# Fitting a minibinder to a Bradyrhizobium dehydrogenase

A tryptophan in a loop marks our site on the target, a short subunit dehydrogenase from Bradyrhizobium. Beside it runs an isoleucine-rich strand, with helices nearby.

Target sequence: MVARGWGRIIFISTSLDTMLDPGHVMYGMTKASGEAFIAALAASLRSTGVTANVLLPGGPIATRMAAEMGDPKALLQPEIMAAPITWLASDASSDVTGRRFIAAKWNTALPPAQAAQAASSPAAWAGYGDTSIKPL

Starting minibinder, 91 residues: MIIIDRDKKTLRIVSFPKGKGVLEMPLEDAMSKDGTFRFPAKKTLEGIDEYEKVDPSEALKIFREYAKKNAKNGTLSLSPVIFMRVVAAFQ

Modelled complex:
Amino acid sequence: MVARGWGRIIFISTSLDTMLDPGHVMYGMTKASGEAFIAALAASLRSTGVTANVLLPGGPIATRMAAEMGDPKALLQPEIMAAPITWLASDASSDVTGRRFIAAKWNTALPPAQAAQAASSPAAWAGYGDTSIKPL
Amino acid sequence: MIIIDRDKKTLRIVSFPKGKGVLEMPLEDAMSKDGTFRFPAKKTLEGIDEYEKVDPSEALKIFREYAKKNAKNGTLSLSPVIFMRVVAAFQ
């Protein structure tokens, strides 16, 4: 894969609210470290044919798996992750790496490349900590 | 984490950062034309059992029972919503 092949690495993350939830300290730490890892990995994999991106639903923590598997109403929840995961797995996303996609912002009425641009930003908070500013 | 490797024709679900187990499926079955993710039921159940040795969870018990109940002709077909919930259980 890394030696000039084709691959897709998609890290499933969570919203910042959930990431910083004091009731989910270890979960939040794991997701934050994974986003940083993806950003670094994407940079190291440039021009290899392998992309690395972050995808998250964009709302509260999804319902428990038990409820979704055993509750017919839970199985009818919107499939907001389907369009972005399909696009990220396709050849159309070959030029896209190191980005954070919010599935809830993916507008399926747009051409997929436009939906992807509108639903994403640089991974690992690139605009936040890349300047010399004092901590507040 | 989902890793798609076209050269090996595999889709892998990896527990990150725990990283002690991997659920691996053939790629050609994972993205069907009807928008479902299709997995060999026998290999999927074996993969759950192997992963559970290193990272047991109630979510995996539920997924195992779902797979047994919903497999048809040796194939487990998952809607994108259920697929993403399975992926979340490995996180």
């Amino acid at each position: 894969m890394v030696a000039r092949g084709w691959g897709r690495i998609i890290f499933i993350s969570t919203s910042l609210d959930t990431m910083l939830d004091p009731g989910h300290v270890m979960y939040g730490m794991t997701k934050a470290s994974g986003e940083a890892f993806i950003a670094a990995l994407a940079a190291s994999l440039r021009s290899t044919g392998v992309t690395a991106n972050v995808l998250l639903p964009g709302g509260p923590i999804a319902t428990r798996m038990a409820a979704e598997m055993g509750d017919p109403k839970a199985l009818l929840q919107p499939e907001i992750m389907a369009a972005p995961i399909t696009w990220l797995a396709s050849d159309a996303s070959s030029d896209v790496t190191g980005r954070r996609f919010i599935a809830a912002k993916w507008n399926t009425a747009l051409p997929p490349a436009q939906a992807a641009q509108a639903a994403s930003s640089p991974a690992a908070w690139a605009g936040y900590g890349d300047t010399s500013i004092k901590p507040l | 984490m989902i890793i798609i490797d076209r050269d090996k024709k595999t889709l892998r679900i990896v527990s990150f950062p725990k990283g002690k187990g991997v659920l691996e499926m053939p790629l050609e079955d994972a993205m069907s034309k009807d928008g479902t993710f299709r997995f060999p039921a026998k290999k999927t159940l074996e993969g759950i059992d192997e992963y559970e040795k290193v990272d047991p969870s109630e979510a995996l018990k539920i997924f195992r029972e779902y797979a047994k109940k919903n497999a048809k002709n040796g194939t487990l077909s998952l809607s994108p919503v259920i697929f993403m919930r399975v992926v979340a259980a490995f996180q």

Every structure and outcome here is computed rather than measured, so each verdict on binding is a prediction.

At the outset, the binder's first strand pairs with the target's strand: binder Ile2 and Ile4 make backbone hydrogen bonds to target Ile10 and Arg8. Each set of swaps is made on the best design so far, the working design.

## I2L+I3W

Problem: Should we expect I2L+I3W to boost binding?

Solution: No, expect about the same, so the working design stays. On the binder's first strand, Leu2 keeps the backbone bond to target Ile10, but packs against that residue instead of Ile12. The larger Trp3 still touches target Met1 and also reaches Ile9, which binder Met1 lets go, while binder Gln91 picks up target Ile12. Hydrophobic contacts seem to be traded with little net effect.

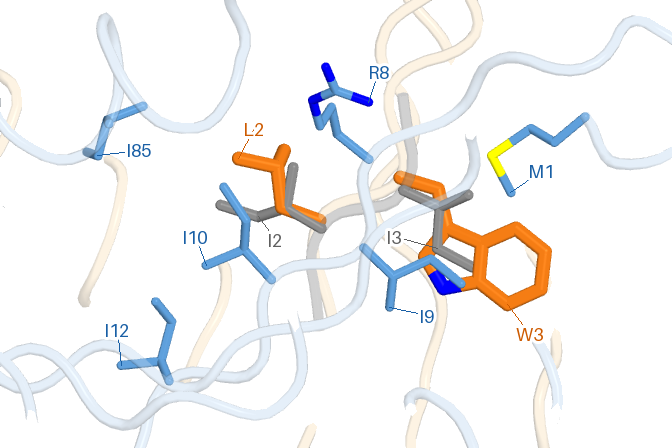
I2L+I3W near target Met1, Ile9, Ile10 and Ile12, with old side chains gray, new ones orange and target residues blue. Throughout, dashed lines are the polar contacts of just the one model drawn; a bond that most other predictions lack is treated as absent in the text.

## P40D+P80I

Problem: Any binding penalty, or bonus, from P40D+P80I?

Solution: A large penalty is predicted, and the binder cannot be placed reliably. Its loop residue Pro40 has no steady target contact, while Pro80, in the third helix, rests on target Ala82. Proline restricts the backbone, so either replacement might disturb the binder's shape.

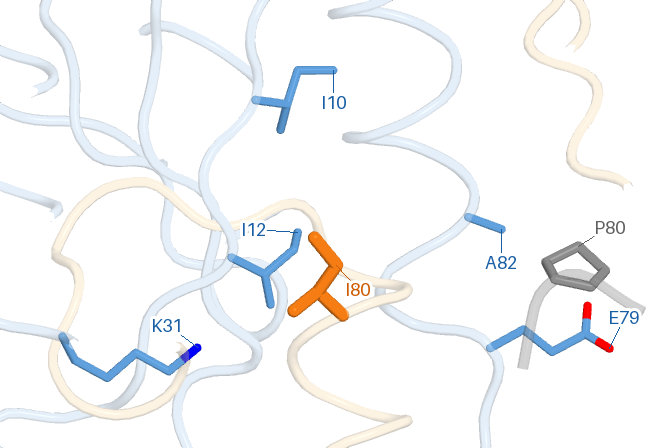
P80I laid onto the earlier pose, with target Lys31, Glu79 and Ala82.

## I2W+R6F

Problem: May I ask whether I2W+R6F is good or bad news for binding?

Solution: Very bad news, by prediction, with no dependable pose. Binder Ile2 lies against target Ile12, where tryptophan may be too bulky. Binder Arg6, in a loop, leans on target Trp6 and forms a salt bridge with Asp91, which phenylalanine cannot do. Either swap could be responsible.

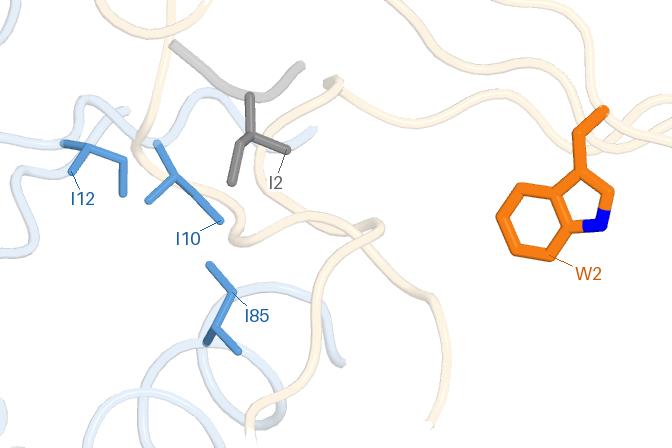
I2W overlaid on the earlier pose, beside target Ile10, Ile12 and Ile85.

## P80D+M84L

Problem: Would P80D+M84L make the binder better?

Solution: Probably not; it looks worse in the model. In the working design's third helix, Pro80 meets target Ala82, and Met84 meets target Ile12 and Met81. The variant sits differently, and neither new residue holds a steady contact. A charge may suit this nonpolar patch poorly, or leucine may lack methionine's reach.

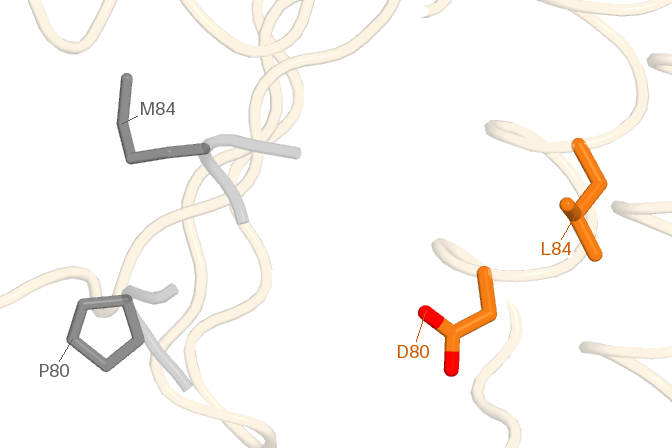
P80D+M84L, with the old binder laid onto the new pose.

## R6Y+P17E+A59P

Problem: If we introduce R6Y+P17E+A59P, should the binder improve?

Solution: No, expect a decline, with the placement uncertain. Tyrosine might preserve binder Arg6's packing on target Trp6, but not its salt bridge to Asp91. Glutamate replaces a loop proline that touches target Thr30. Binder Ala59 has no steady target contact, though proline there could distort the second helix. We cannot separate these effects.

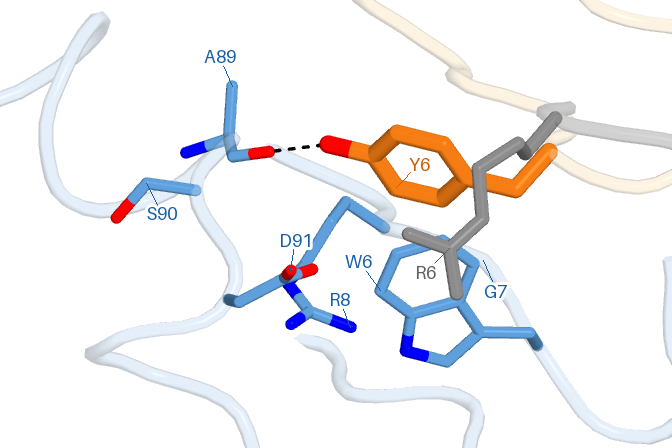
R6Y among target Trp6, Arg8 and Asp91.

## M1I+I2M

Problem: Should we expect a boost from M1I+I2M?

Solution: No, expect a steep decline and no trustworthy pose. Binder Met1 covers target Ile9 and Phe11, while Ile2 bonds to the backbone of target Ile10 and touches Ile12. Both replacements are hydrophobic too, so the strand may care where the branched and flexible side chains go.

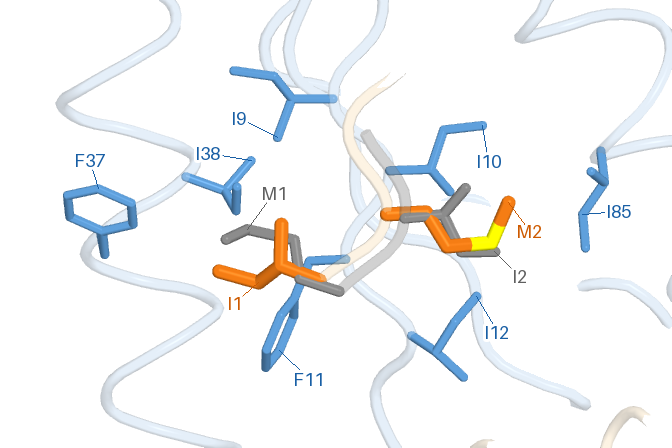
M1I+I2M along target Ile9, Ile10, Phe11 and Ile12.

## D5E+V86L

Problem: Any cost or gain in binding from D5E+V86L?

Solution: A heavy cost is predicted, and the model settles on no clear arrangement. Binder Asp5, on the first strand, only grazes target Met1 and Trp6; Val86, in the binder's third helix, has no lasting target contact. These contacts do not explain why such conservative swaps fare so badly.

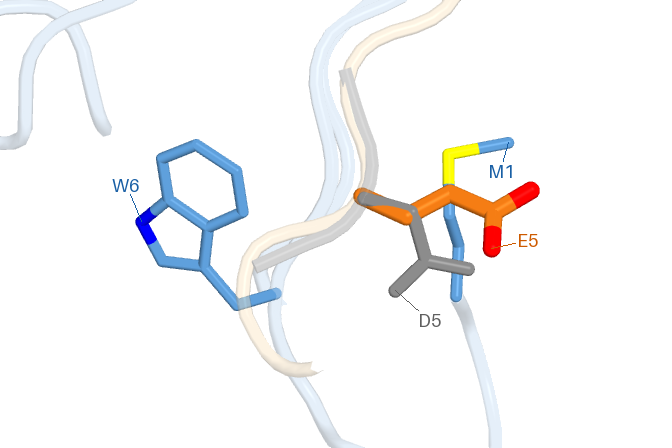
D5E beside target Met1 and Trp6.

## A30F+T36S+V86I

Problem: Would you call A30F+T36S+V86I bad news for binding?

Solution: No, the prediction is good news, and this becomes the working design. Binder loop positions 30 and 36 and helix position 86 make no steady target contact before or after. The pose shifts, however, and binder Phe37 gains packing against target Ala89. The swaps may help seat that loop indirectly, but none can take the credit alone.

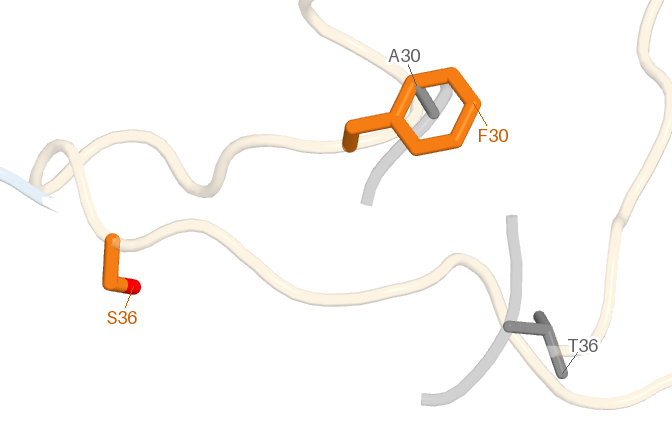
A close view of A30F+T36S on the binder.

## R6Q+D7N+F37M

Problem: Would R6Q+D7N+F37M make a better binder?

Solution: Probably not; predicted binding is worse. All three sit in binder loops. Gln6 keeps arginine's packing and backbone bond with target Trp6 but, being neutral, loses the Asp91 salt bridge. Asn7, like the aspartate before it, only brushes the target. Met37 gives up the phenyl ring's contacts with target Ile85, Thr86 and Ala89.

As the pose shifts, binder Gln91 bonds to the backbone of target Ile12, and binder Val81 leaves target Glu79. The missing charge and the missing ring are both plausible causes.

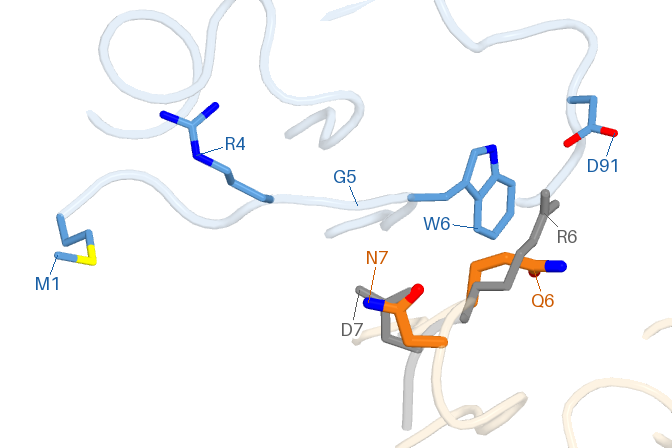
R6Q+D7N near target Gly5, Trp6 and Asp91.

## I3L+F37W+F39S

Problem: If we make I3L+F37W+F39S, should we expect improvement?

Solution: No, expect a large decline, with no reliable pose. The binder's strand residue Ile3 now just skims target Arg8 and Ile9. Its loop phenylalanines cover a target helix, Phe37 on Ile85, Thr86 and Ala89, and Phe39 on Ala82 and Ile85. Tryptophan may crowd that surface, and small, polar serine may leave it bare.

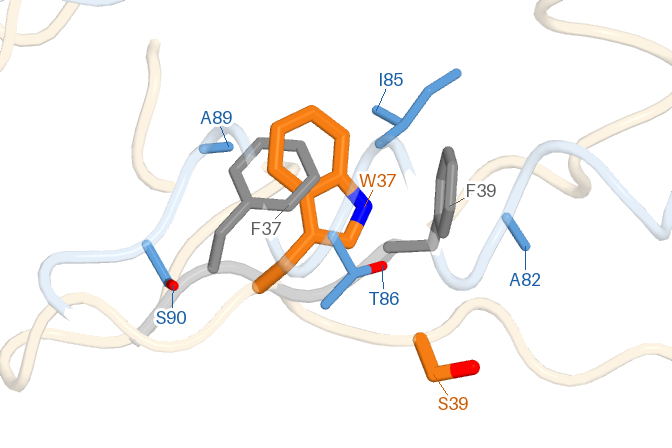
F37W+F39S facing target Ala82, Ile85, Thr86 and Ala89.

## R6L+V87A

Problem: Is R6L+V87A likely to boost binding?

Solution: No, expect a sharp drop and an unresolved placement. Leucine cannot reproduce binder Arg6's charge pairing with target Asp91, and may fit Trp6 less well. Alanine trims Val87, in the binder's third helix, which only lightly meets target Ile12. Arginine's loss is the likelier cause, though it is not isolated.

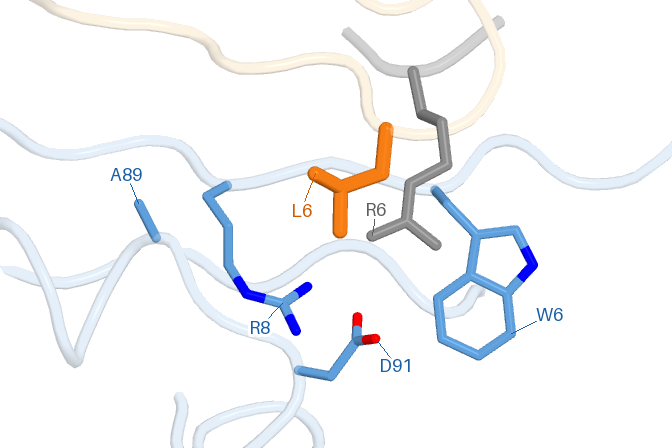
R6L with target Trp6, Arg8, Ala89 and Asp91.

## I2M+F16H

Problem: Any penalty or bonus from I2M+F16H?

Solution: A severe penalty is predicted, and no convincing pose emerges. The binder's loop residue Phe16 nestles against target Phe11, Ser33, Gly34 and Phe37, a largely nonpolar patch that may disfavor the more polar histidine. Methionine could keep binder Ile2's backbone bond to target Ile10, but it favors strands less, so it may share the blame.

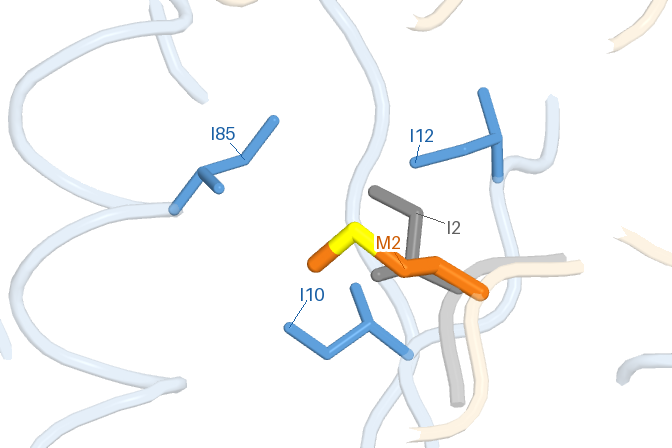
I2M next to target Ile10, Ile12 and Ile85.

## I2D+M84Y

Problem: May I ask what sort of news I2D+M84Y brings for binding?

Solution: Very bad news, says the model, which cannot position this design with confidence. Aspartate is a poor strand former and would put a charge where binder Ile2 pairs with target Ile10. Tyrosine may be too rigid and bulky where the binder's flexible Met84 lies on target Met81 and Ile85.

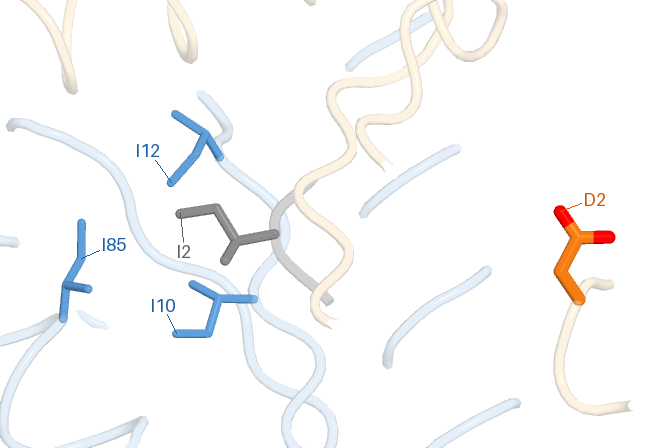
I2D superimposed on the earlier pose, with target Ile10, Ile12 and Ile85.

## S32E+A67V

Problem: Would S32E+A67V make the binder better?

Solution: Probably, yes; predicted binding improves, and both swaps join the working design. Neither binder position, 32 in a loop or 67 in the second helix, steadily touches the target before or after. The contacts leave the gain unexplained, though an effect on the binder's own fold is possible.

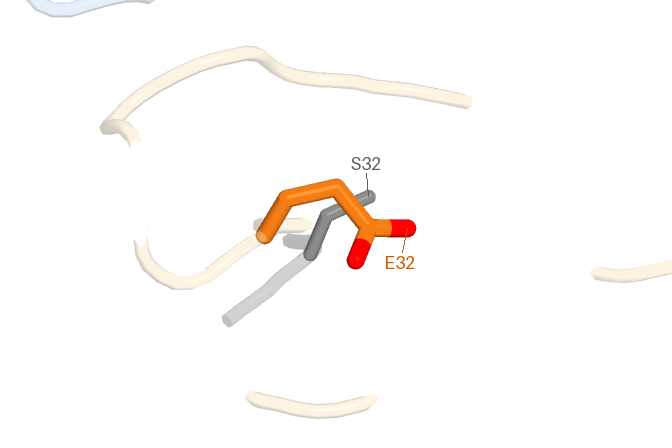
A close view of S32E on the binder.

## L60T+K68E

Problem: If we introduce L60T+K68E, should the binder improve?

Solution: Yes, improvement is expected, and both swaps are kept. In the binder's second helix, a leucine becomes smaller and more polar, and a positive charge turns negative. Old and new residues alike lack steady target contacts, so the interface offers no direct explanation.

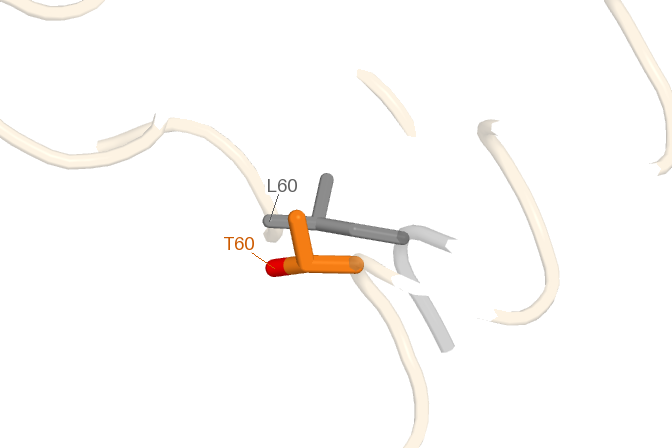
A close view of L60T on the binder.

## F39L+I82T

Problem: Should we expect F39L+I82T to boost binding?

Solution: No, expect a large decline. In the binder's loop, Leu39 keeps phenylalanine's contact with target Ala82 but loses Ile85. Binder Phe37 also leaves Ile85 and picks up target Ser90. Position 82, in the binder's third helix, has no steady target contact either way. Binder Val81 and Met84 gain packing on target Pro78 and Ile85 respectively, evidently without compensating. Reduced aromatic cover of the target helix is a plausible cause, although threonine could also unsettle the binder's helix.

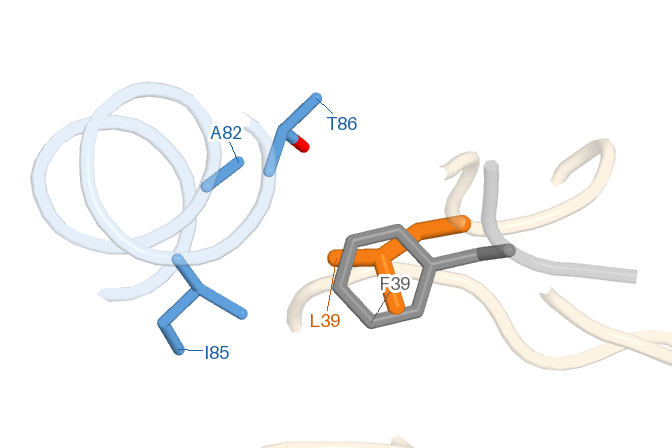
F39L beside target Ala82, Ile85 and Thr86.

## The final design and what the target wants

The best design overall carries A30F+S32E+T36S+L60T+A67V+K68E+V86I. It is predicted to bind far better than the start, with a confidently modelled interface.

Final sequence: MIIIDRDKKTLRIVSFPKGKGVLEMPLEDFMEKDGSFRFPAKKTLEGIDEYEKVDPSEATKIFREYVEKNAKNGTLSLSPVIFMRIVAAFQ

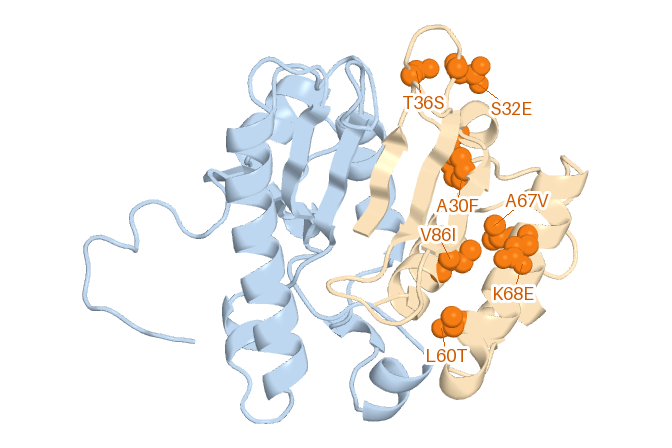
The whole final complex, with the target pale blue, the binder pale orange and side chains that differ from the start as orange spheres.

The predictions favor a hydrophobic first strand paired with the target's own. Binder Ile2 and Ile4 supply backbone bonds to target Ile10 and Arg8, and binder Met1 covers target Ile9 and Phe11. I2L+I3W is tolerated, whereas designs with tryptophan, methionine or aspartate at position 2 fare far worse.

In the binder's loops, they favor arginine at 6, which engages both target Trp6 and Asp91; every design replacing it declines. They also favor phenylalanine at 16, against target Phe11 and Phe37, and at 37 and 39, over the target helix around Ile85. The binder's third helix adds nonpolar packing, with Pro80 on target Ala82 and Met84 on target Met81.

Because the swaps come in groups, these preferences are inferences. The predicted gains all come from positions without steady target contact, though changes there can also hurt. The models therefore favor exploring around the interface while avoiding loss of the salt bridge, new charges on the nonpolar patches, and replacement of the contacting phenylalanines.